The starting design was a 125-residue nanobody (VHH) that sat against a cupin domain protein from Corynebacterium, holding on mainly through CDR3.

Target: MSTPMNILQVLKDAPPAQPARPRPAVKRLLQGDGANLIVFTFSPGQSLPDHQAAHPIVVQCLSGSLDFGCDGEKVRLEPGTLIHLPDHVVHRVDCPADSEGEAVLLLSMLTGERHP

Starting nanobody: QVQLVESGGGVVQTGDSLMLSCTVSGHTFSIDGMGWFRQTPRKQREFVAAIVSKSGSTIYGNSVKGRFTVSRDNAKNMVYLRMNSLKPEDTAVYFCAVERLTDEPVSLADFYDYWGQGTQVTVSS

Predicted starting complex, target first:
């Protein structure tokens, strides 16, 4: 019968790296109910410089490691670490130039209504 | 194919106001995230403002917050940028852009798939 599940193979569906560019490769995986799911593939030296979104986000590194910057602080993102940010908070993501290889980041943009 | 056309640019004096508009056509999908960027010859494109079509939620760049207002007219497929209290530092080519990747505007140009050709704004001392 029908299934209510949207099943994603994020690492299999991640875009191929584009190491010649300053920014990671990016692909939309799902425009879902209450969330948009986007995957990035970083090569060493690539970054998403300071930016913000209009909705809260959750970010997870699924493979490799990345540096997450917010409010002058830096957090190492590795598989098993998850970061939530409220809307309108400026942040950045960097794949260090000396990284061993690629890193995969899953961005979950939480488009549902906020409740006080 | 999707086309974005900016208009309303020109030469104004410090302290003046100006309204830019952007018409979007040729799209086959809903337009939810729309934004404005600007560029001077020596710098990368700078984020100016963005609006979520459905909710009306907005984001502003720090240098324009409190002076610029982004708005939309869904019936006309238009987005506007009202620029008040203009300064010489606001001199740039202004670009309208449509965000489709997240269906939600963000302040980073890499999230925008479609761009206009730009309109020049020059603010004299």
């Amino acid at each position: 019968m029908s299934t209510p599940m949207n099943i994603l193979q994020v690492l299999k569906d991640a875009p191929p790296a584009q190491p010649a560019r300053p920014r990671p490769a990016v692909k939309r995986l799902l425009q879902g109910d209450g969330a948009n799911l986007i995957v990035f593939t970083f090569s060493p030296g690539q970054s998403l410089p300071d930016h913000q979104a209009a909705h809260p986000i959750v970010v997870q590194c699924l493979s490799g490691s990345l540096d997450f910057g917010c409010d002058g602080e830096k957090v190492r993102l590795e598989p098993g670490t998850l970061i939530h940010l409220p809307d309108h908070v400026v942040h950045r993501v960097d794949c260090p130039a000396d990284s061993e290889g690629e890193a995969v980041l899953l961005l979950s943009m939480l488009t549902g209504e906020r409740h006080p | 194919q999707v086309q974005l056309v900016e208009s309303g640019g020109g030469v104004v004096q410090t302290g003046d106001s100006l309204m830019l508009s952007c018409t979007v056509s040729g799209h086959t999908f809903s337009i939810d995230g729309m934004g404005w960027f600007r560029q001077t010859p020596r710098k990368q494109r700078e984020f100016v403002a963005a609006i979520v079509s459905k909710s009306g939620s907005t984001i502003y760049g720090n240098s324009v917050k409190g002076r610029f207002t982004v708005s939309r007219d869904n019936a006309k497929n238009m987005v506007y940028l009202r620029m008040n209290s203009l300064k010489p530092e606001d001199t740039a080519v202004y670009f309208c852009a449509v965000e489709r990747l997240t269906d939600e505007p963000v302040s980073l140009a890499d999230f925008y798939d479609y761009w206009g050709q730009g309109t020049q704004v020059t603010v004299s001392s």

Residues are numbered sequentially along each chain, not by an antibody scheme. The binder's L101, T102 and F111 lay on a largely hydrophobic patch of target strands formed by V26, I38, F40, L107 and M109. Other CDR3 residues met the target's R23 and its loop from P49 to H55, while CDR2 touched that same loop and H88. All structures and outcomes here are a model's predictions, with no experimental check.

Each mutant was built on, and compared with, the best design so far, called the reference. The first carried S107D/L108Y in CDR3. S107 had hydrogen-bonded to the backbone of target Q52, and L108 had rested on target L48, P49 and H51. By the model, this mutant was far less likely to bind, and it could not be placed with confidence. The added charge or the larger ring may have fitted poorly against the loop.

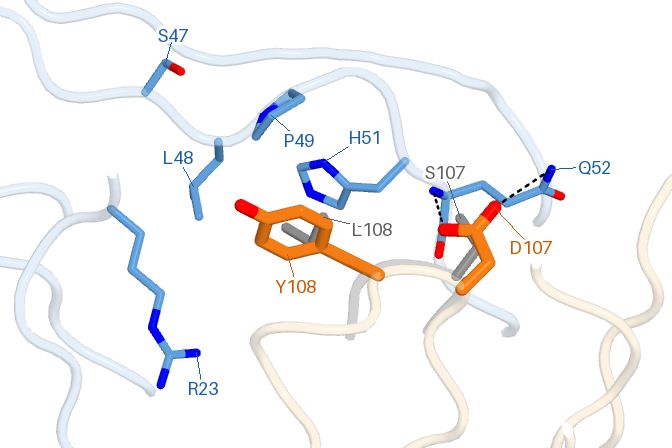
S107D/L108Y near target L48, P49, H51 and Q52, with old side chains in gray, new ones in orange and target residues in blue. Dashes in these pictures mark polar contacts in a single prediction; only those that persist from model to model count as bonds in the text.

S57L/P105A/L108I paired a swap of that same leucine with two at lighter contacts: S57 in CDR2 had grazed target A54 and H88, and P105 in CDR3 target A53 and A54. Predicted binding became less likely. No reliable pose emerged to show which swap mattered.

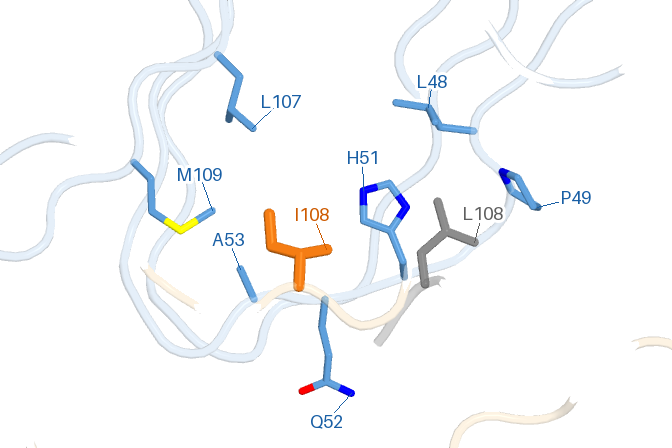
L108I laid onto the earlier pose, beside target L48, P49 and H51.

V106T changed a CDR3 valine that lay against target A53. The model rated the mutant less likely to bind and found no dependable placement for it. Threonine is about the size of valine, so the cost probably came from putting a hydroxyl into a nonpolar contact.

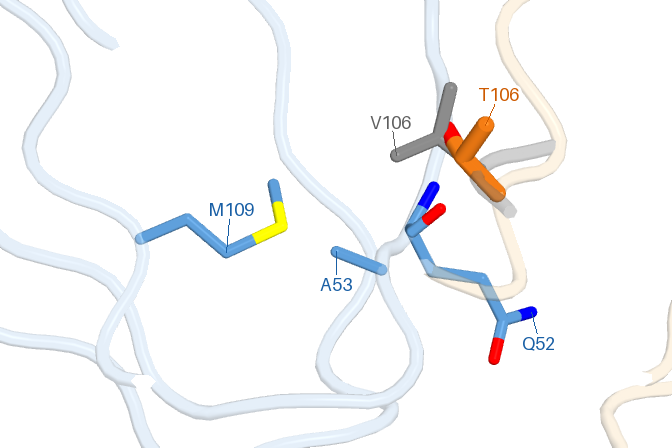
V106T laid onto the earlier pose, with target Q52, A53 and M109.

D110N replaced the CDR3 aspartate that leaned on target R23 and formed a salt bridge with it. This mutant also came out less likely to bind, with an uncertain pose. Asparagine keeps the shape but drops the charge, which suggests that the charge was useful.

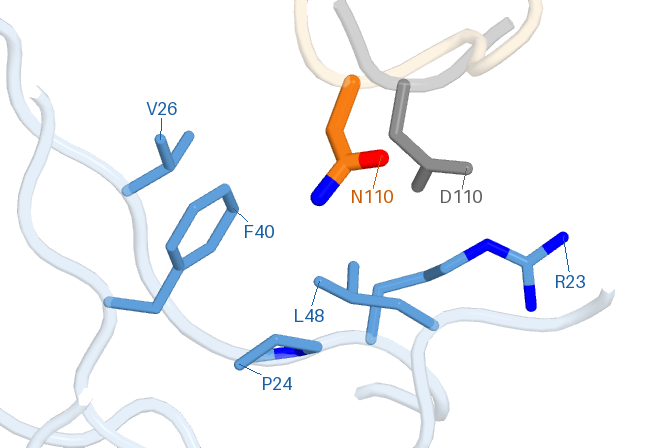
D110N with target R23, P24 and V26.

S55D/R100K/E104Y spanned CDR2 and CDR3. S55 had no consistent contact, and R100 had made a backbone hydrogen bond with target R28, close to that residue's like charge. E104 had hydrogen-bonded to target A54 and H55 and touched M109. The model judged the mutant more likely to bind, and it became the reference.

The pose shifted. Y104 settled among target I38, F40, H51, A53, H91, L107 and M109, hydrogen-bonding to both histidines. D55 bonded to target H55, while K100 had no steady partner. Elsewhere, binder D32 gained a salt bridge to target R28, D103 a hydrogen bond to target N36, and F111 a contact with target V26, while binder L101 and T102 lost some contacts. Tyrosine plausibly suited this site by offering a ring to the hydrophobic residues and a hydroxyl to the histidines, though the gain belonged to the three swaps together.

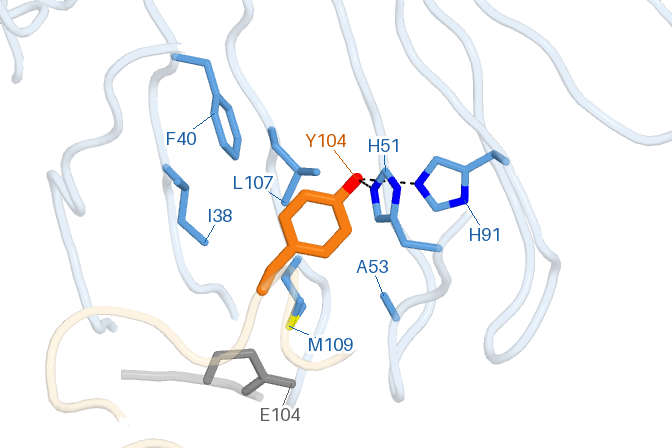
E104Y among target I38, F40, H51 and H91, with the old binder laid onto the new pose.

K54R altered a CDR2 lysine that only brushed target Q31. The predicted chance of binding stayed about the same, and the swap was not kept. R54 lay against Q31, and binder D32 gained a hydrogen bond to it, but these extra contacts apparently added little.

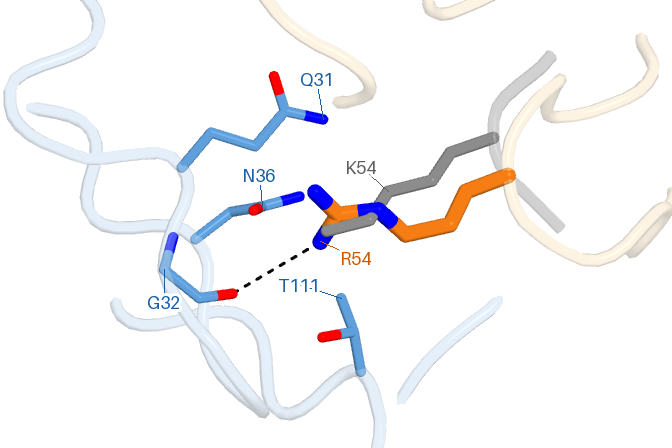
K54R with target Q31, G32 and N36.

In L108I/D110L, the old leucine had covered target L48, P49 and H51, and the aspartate had paired with target R23. Binding was less likely, according to the model. I108 kept the same partners, and L110 still touched R23 but could not form a salt bridge. That loss is the likelier cause, in line with D110N, although isoleucine may have contributed.

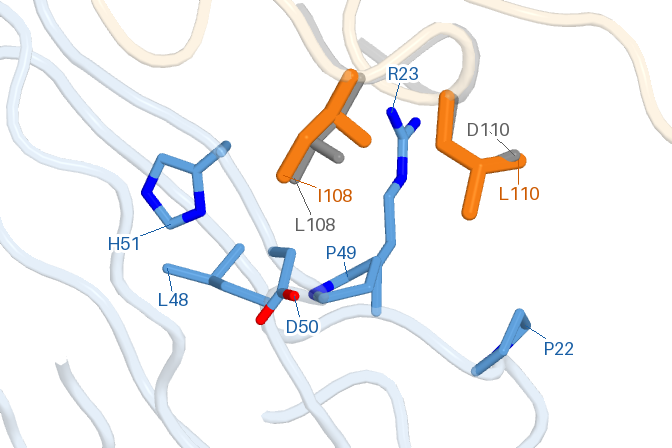
L108I/D110L with target R23, L48, P49 and H51.

D55T/Y104N/S107D exchanged the aspartate bonded to target H55, the tyrosine in the pocket around target F40, H51 and H91, and a serine that now only skimmed target H51 and Q52. The modelled likelihood of binding fell sharply, and no trustworthy pose remained. Small, polar asparagine would be expected to fill the pocket poorly, but S107D had also appeared in an earlier steep drop.

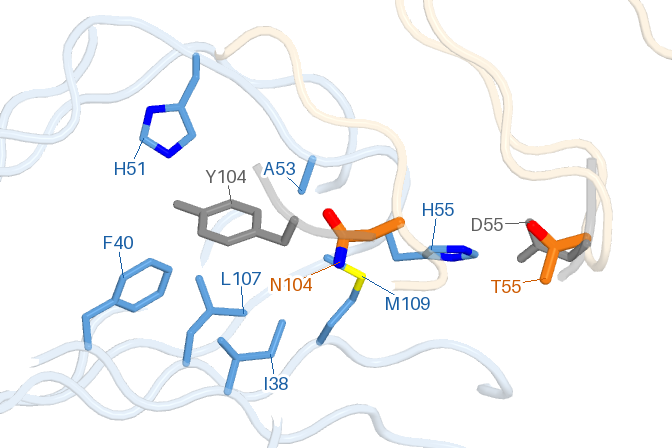
D55T/Y104N laid onto the earlier pose, with target F40, H51 and H55.

D55T was then made alone, at the residue hydrogen-bonded to target H55. The model found it less likely to bind. T55 kept a hydrogen bond and packed against H55, while binder Y104 lost its packing on target H51. A carboxylate may have suited this reference better, but the contacts do not clearly explain the result.

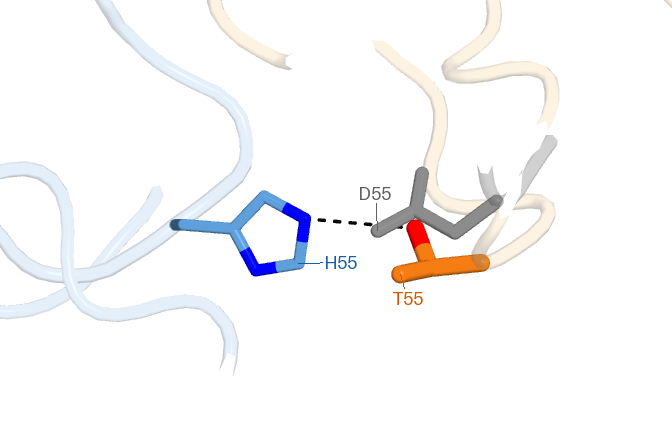
D55T beside target H55.

T58R/D103R/L108I involved T58, whose backbone bonded to target H88, D103, which bonded to target N36, and the leucine on target L48, P49 and H51. This mutant was much less likely to bind in the prediction, and its position was unresolved. Two long, positive side chains may have been hard to accommodate, though neither was tested alone.

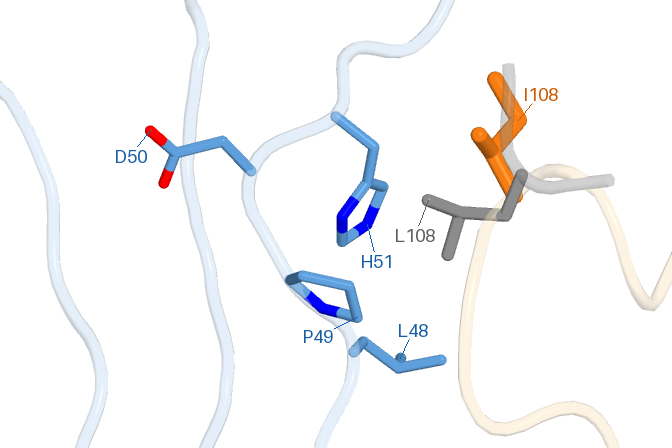
L108I laid onto the earlier pose, with target L48, P49, D50 and H51.

D32L/D103H/P105S reached into CDR1, where D32 had formed the salt bridge with target R28. D103 had bonded to target N36, and P105 had sat on target F40 and H51. The model put the chance of binding lower. L32 hardly met R28, H103 only grazed target N36 and M109, and S105 held H51 alone. Losing two polar links and some packing probably outweighed a new contact between binder Y104 and target I57.

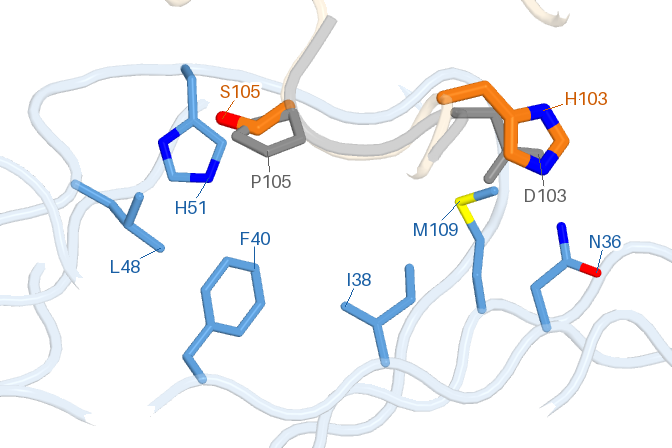
D103H/P105S with target N36, F40, H51 and M109.

D55N/T102Y/Y104L changed the partner of target H55, a threonine lightly touching target R28 and I38, and the pocket tyrosine. The result was a design predicted less likely to bind. N55 scarcely reached H55, Y102 lay on target H55 and M109, and L104 made only glancing contact with target I38 and M109. Binder D32 lost its salt bridge, although I59, L101 and S107 gained contacts. Leucine seemingly could not stand in for tyrosine, but the other swaps may have shared the cost.

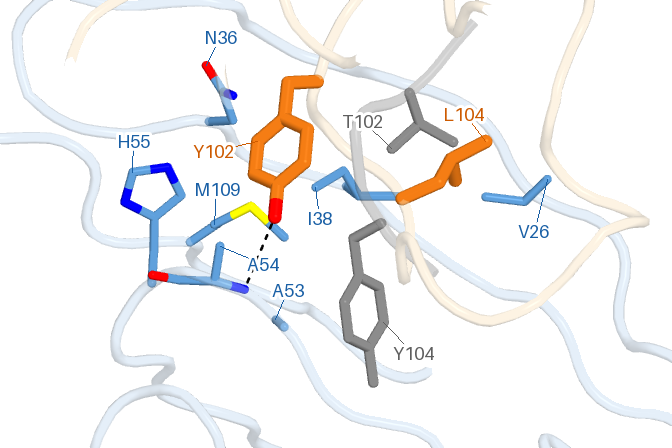
T102Y/Y104L with target I38, H55 and M109.

P105L replaced the proline resting on target F40 and H51. By the model, the mutant was more likely to bind, and it took over as the reference. L105 reached target V26, F40 and L48; binder L108 gave up L48, and Y104 gained target I57. The longer nonpolar side chain probably covered the hydrophobic strands better, and removing proline may also have freed the backbone.

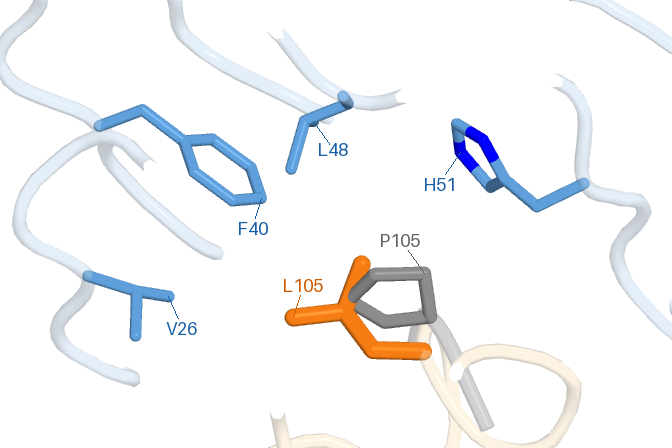
P105L with target V26, F40, L48 and H51.

Before T58E/D103M/Y104W, T58 had its backbone bond to target H88, D103 sat loosely by target Q31, N36 and M109, and Y104 occupied the pocket. Predicted binding became far less likely. E58 kept the backbone bond, and M103 lay on target H55, M109 and T111. W104 found hydrophobic partners but bonded to neither target H51 nor H91, and binder L101 and T102 each lost a contact. This suggests that aromatic bulk could not replace a well-placed hydroxyl, though the tryptophan was not tested alone.

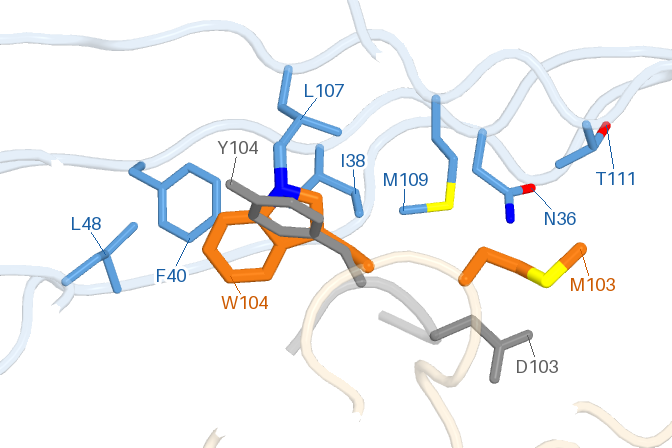
D103M/Y104W with target I38, F40, L107, M109 and T111.

I31V/D55P/Y104P swapped a CDR1 isoleucine with no regular contact, the aspartate at target H55 and the pocket tyrosine. The model considered this mutant much less likely to bind. V31 just reached target Q31, P55 had no stable partner, and P104 touched only target I38, L107 and M109. The lost hydrogen bonds to three target histidines are a likely reason, and two prolines may also have strained the loops.

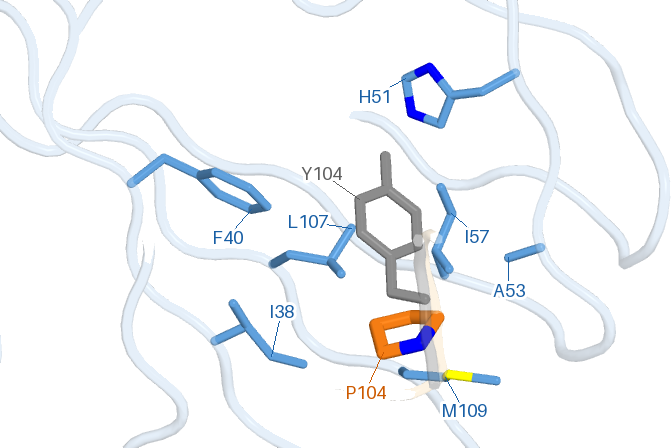
Y104P with target I38, F40, H51, L107 and M109.

D55T/T58K changed the CDR2 residues bonded to target H55 and H88. The mutant was about as likely to bind as the reference, by the model, and was not carried forward. Both bonds survived, and the one at position 58 used the backbone, which may explain the tolerance there. Since D55T alone had hurt earlier, either K58 compensated or the aspartate mattered less once L105 was present.

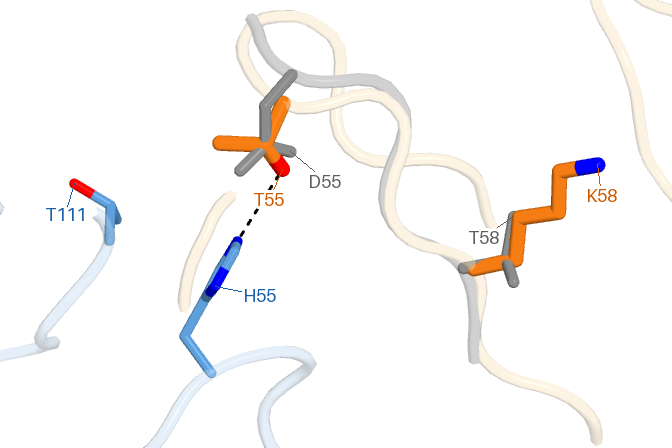
D55T/T58K with target H55 and T111.

T102W replaced a threonine that touched target I38 and made a backbone hydrogen bond with target N36. The computed likelihood of binding dropped. W102 spread across target R28, L30, Q31, N36 and I38, but the bond to N36 was gone, and the backbone bond to R28 passed from binder L101 to K100. The large ring may have displaced the loop, so more contact need not mean a better fit.

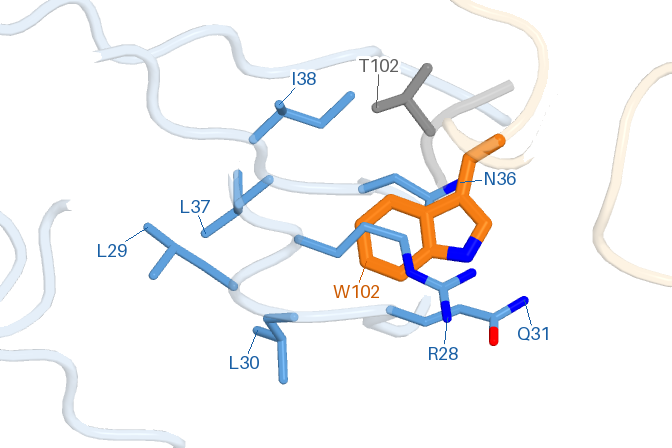
T102W with target R28, L30, Q31, N36 and I38.

E99L/S107T altered a CDR3 glutamate with no lasting target contact and the serine bonded to the backbone of target Q52. The model rated the mutant more likely to bind, making it the new reference. L99 also lacked a steady contact and T107 kept the bond, while binder I59 gained target H88 and L101 gained target V26. The swaps may have steadied the loop, but their own contacts do not explain the gain.

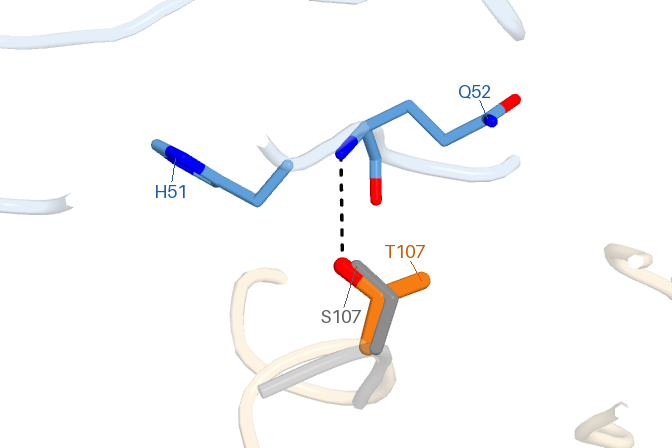
S107T with target H51 and Q52.

That mutant was the best overall. It carried S55D/E99L/R100K/E104Y/P105L/S107T, had a confidently predicted interface and was, by the model, far more likely to bind than the starting design.

Final nanobody: QVQLVESGGGVVQTGDSLMLSCTVSGHTFSIDGMGWFRQTPRKQREFVAAIVSKDGSTIYGNSVKGRFTVSRDNAKNMVYLRMNSLKPEDTAVYFCAVLKLTDYLVTLADFYDYWGQGTQVTVSS

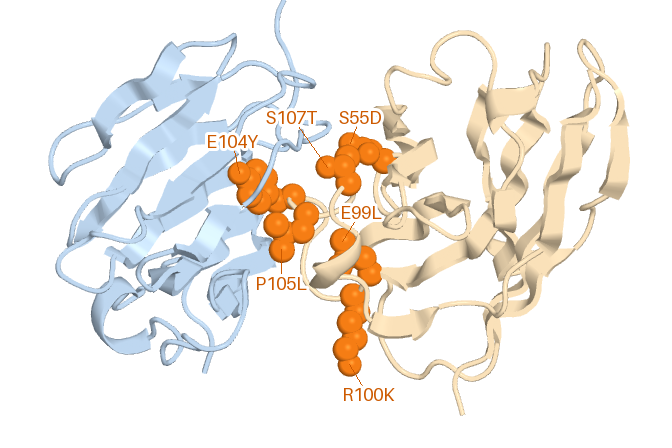
The final complex, with the target in pale blue, the binder in pale orange and side chains that differ from the start as orange spheres.

For this target, the predictions favored a CDR3 that covered the hydrophobic strands while satisfying the polar groups around them. At the centre was tyrosine at binder position 104, packed against target F40, A53, I57 and L107 and hydrogen-bonded to H51 and H91. Beside it, leucine at 105 covered target V26 and F40, and was the only swap to help when made alone. The favored design also had an acidic residue at 110 for target R23, a small hydroxyl side chain at 107 for the backbone of target Q52, and leucine at 108 on target P49 and H51. Aspartates at binder 32 and 55 met target R28 and H55, though the preference at 55 depended on context.

The predictions argued against removing the charge at binder 110, placing tryptophan at 102 or, in the starting pose, making 106 polar. Every mutant that replaced binder Y104, D103 or L108, or put aspartate at 107, was also predicted less likely to bind, although those swaps always came with others.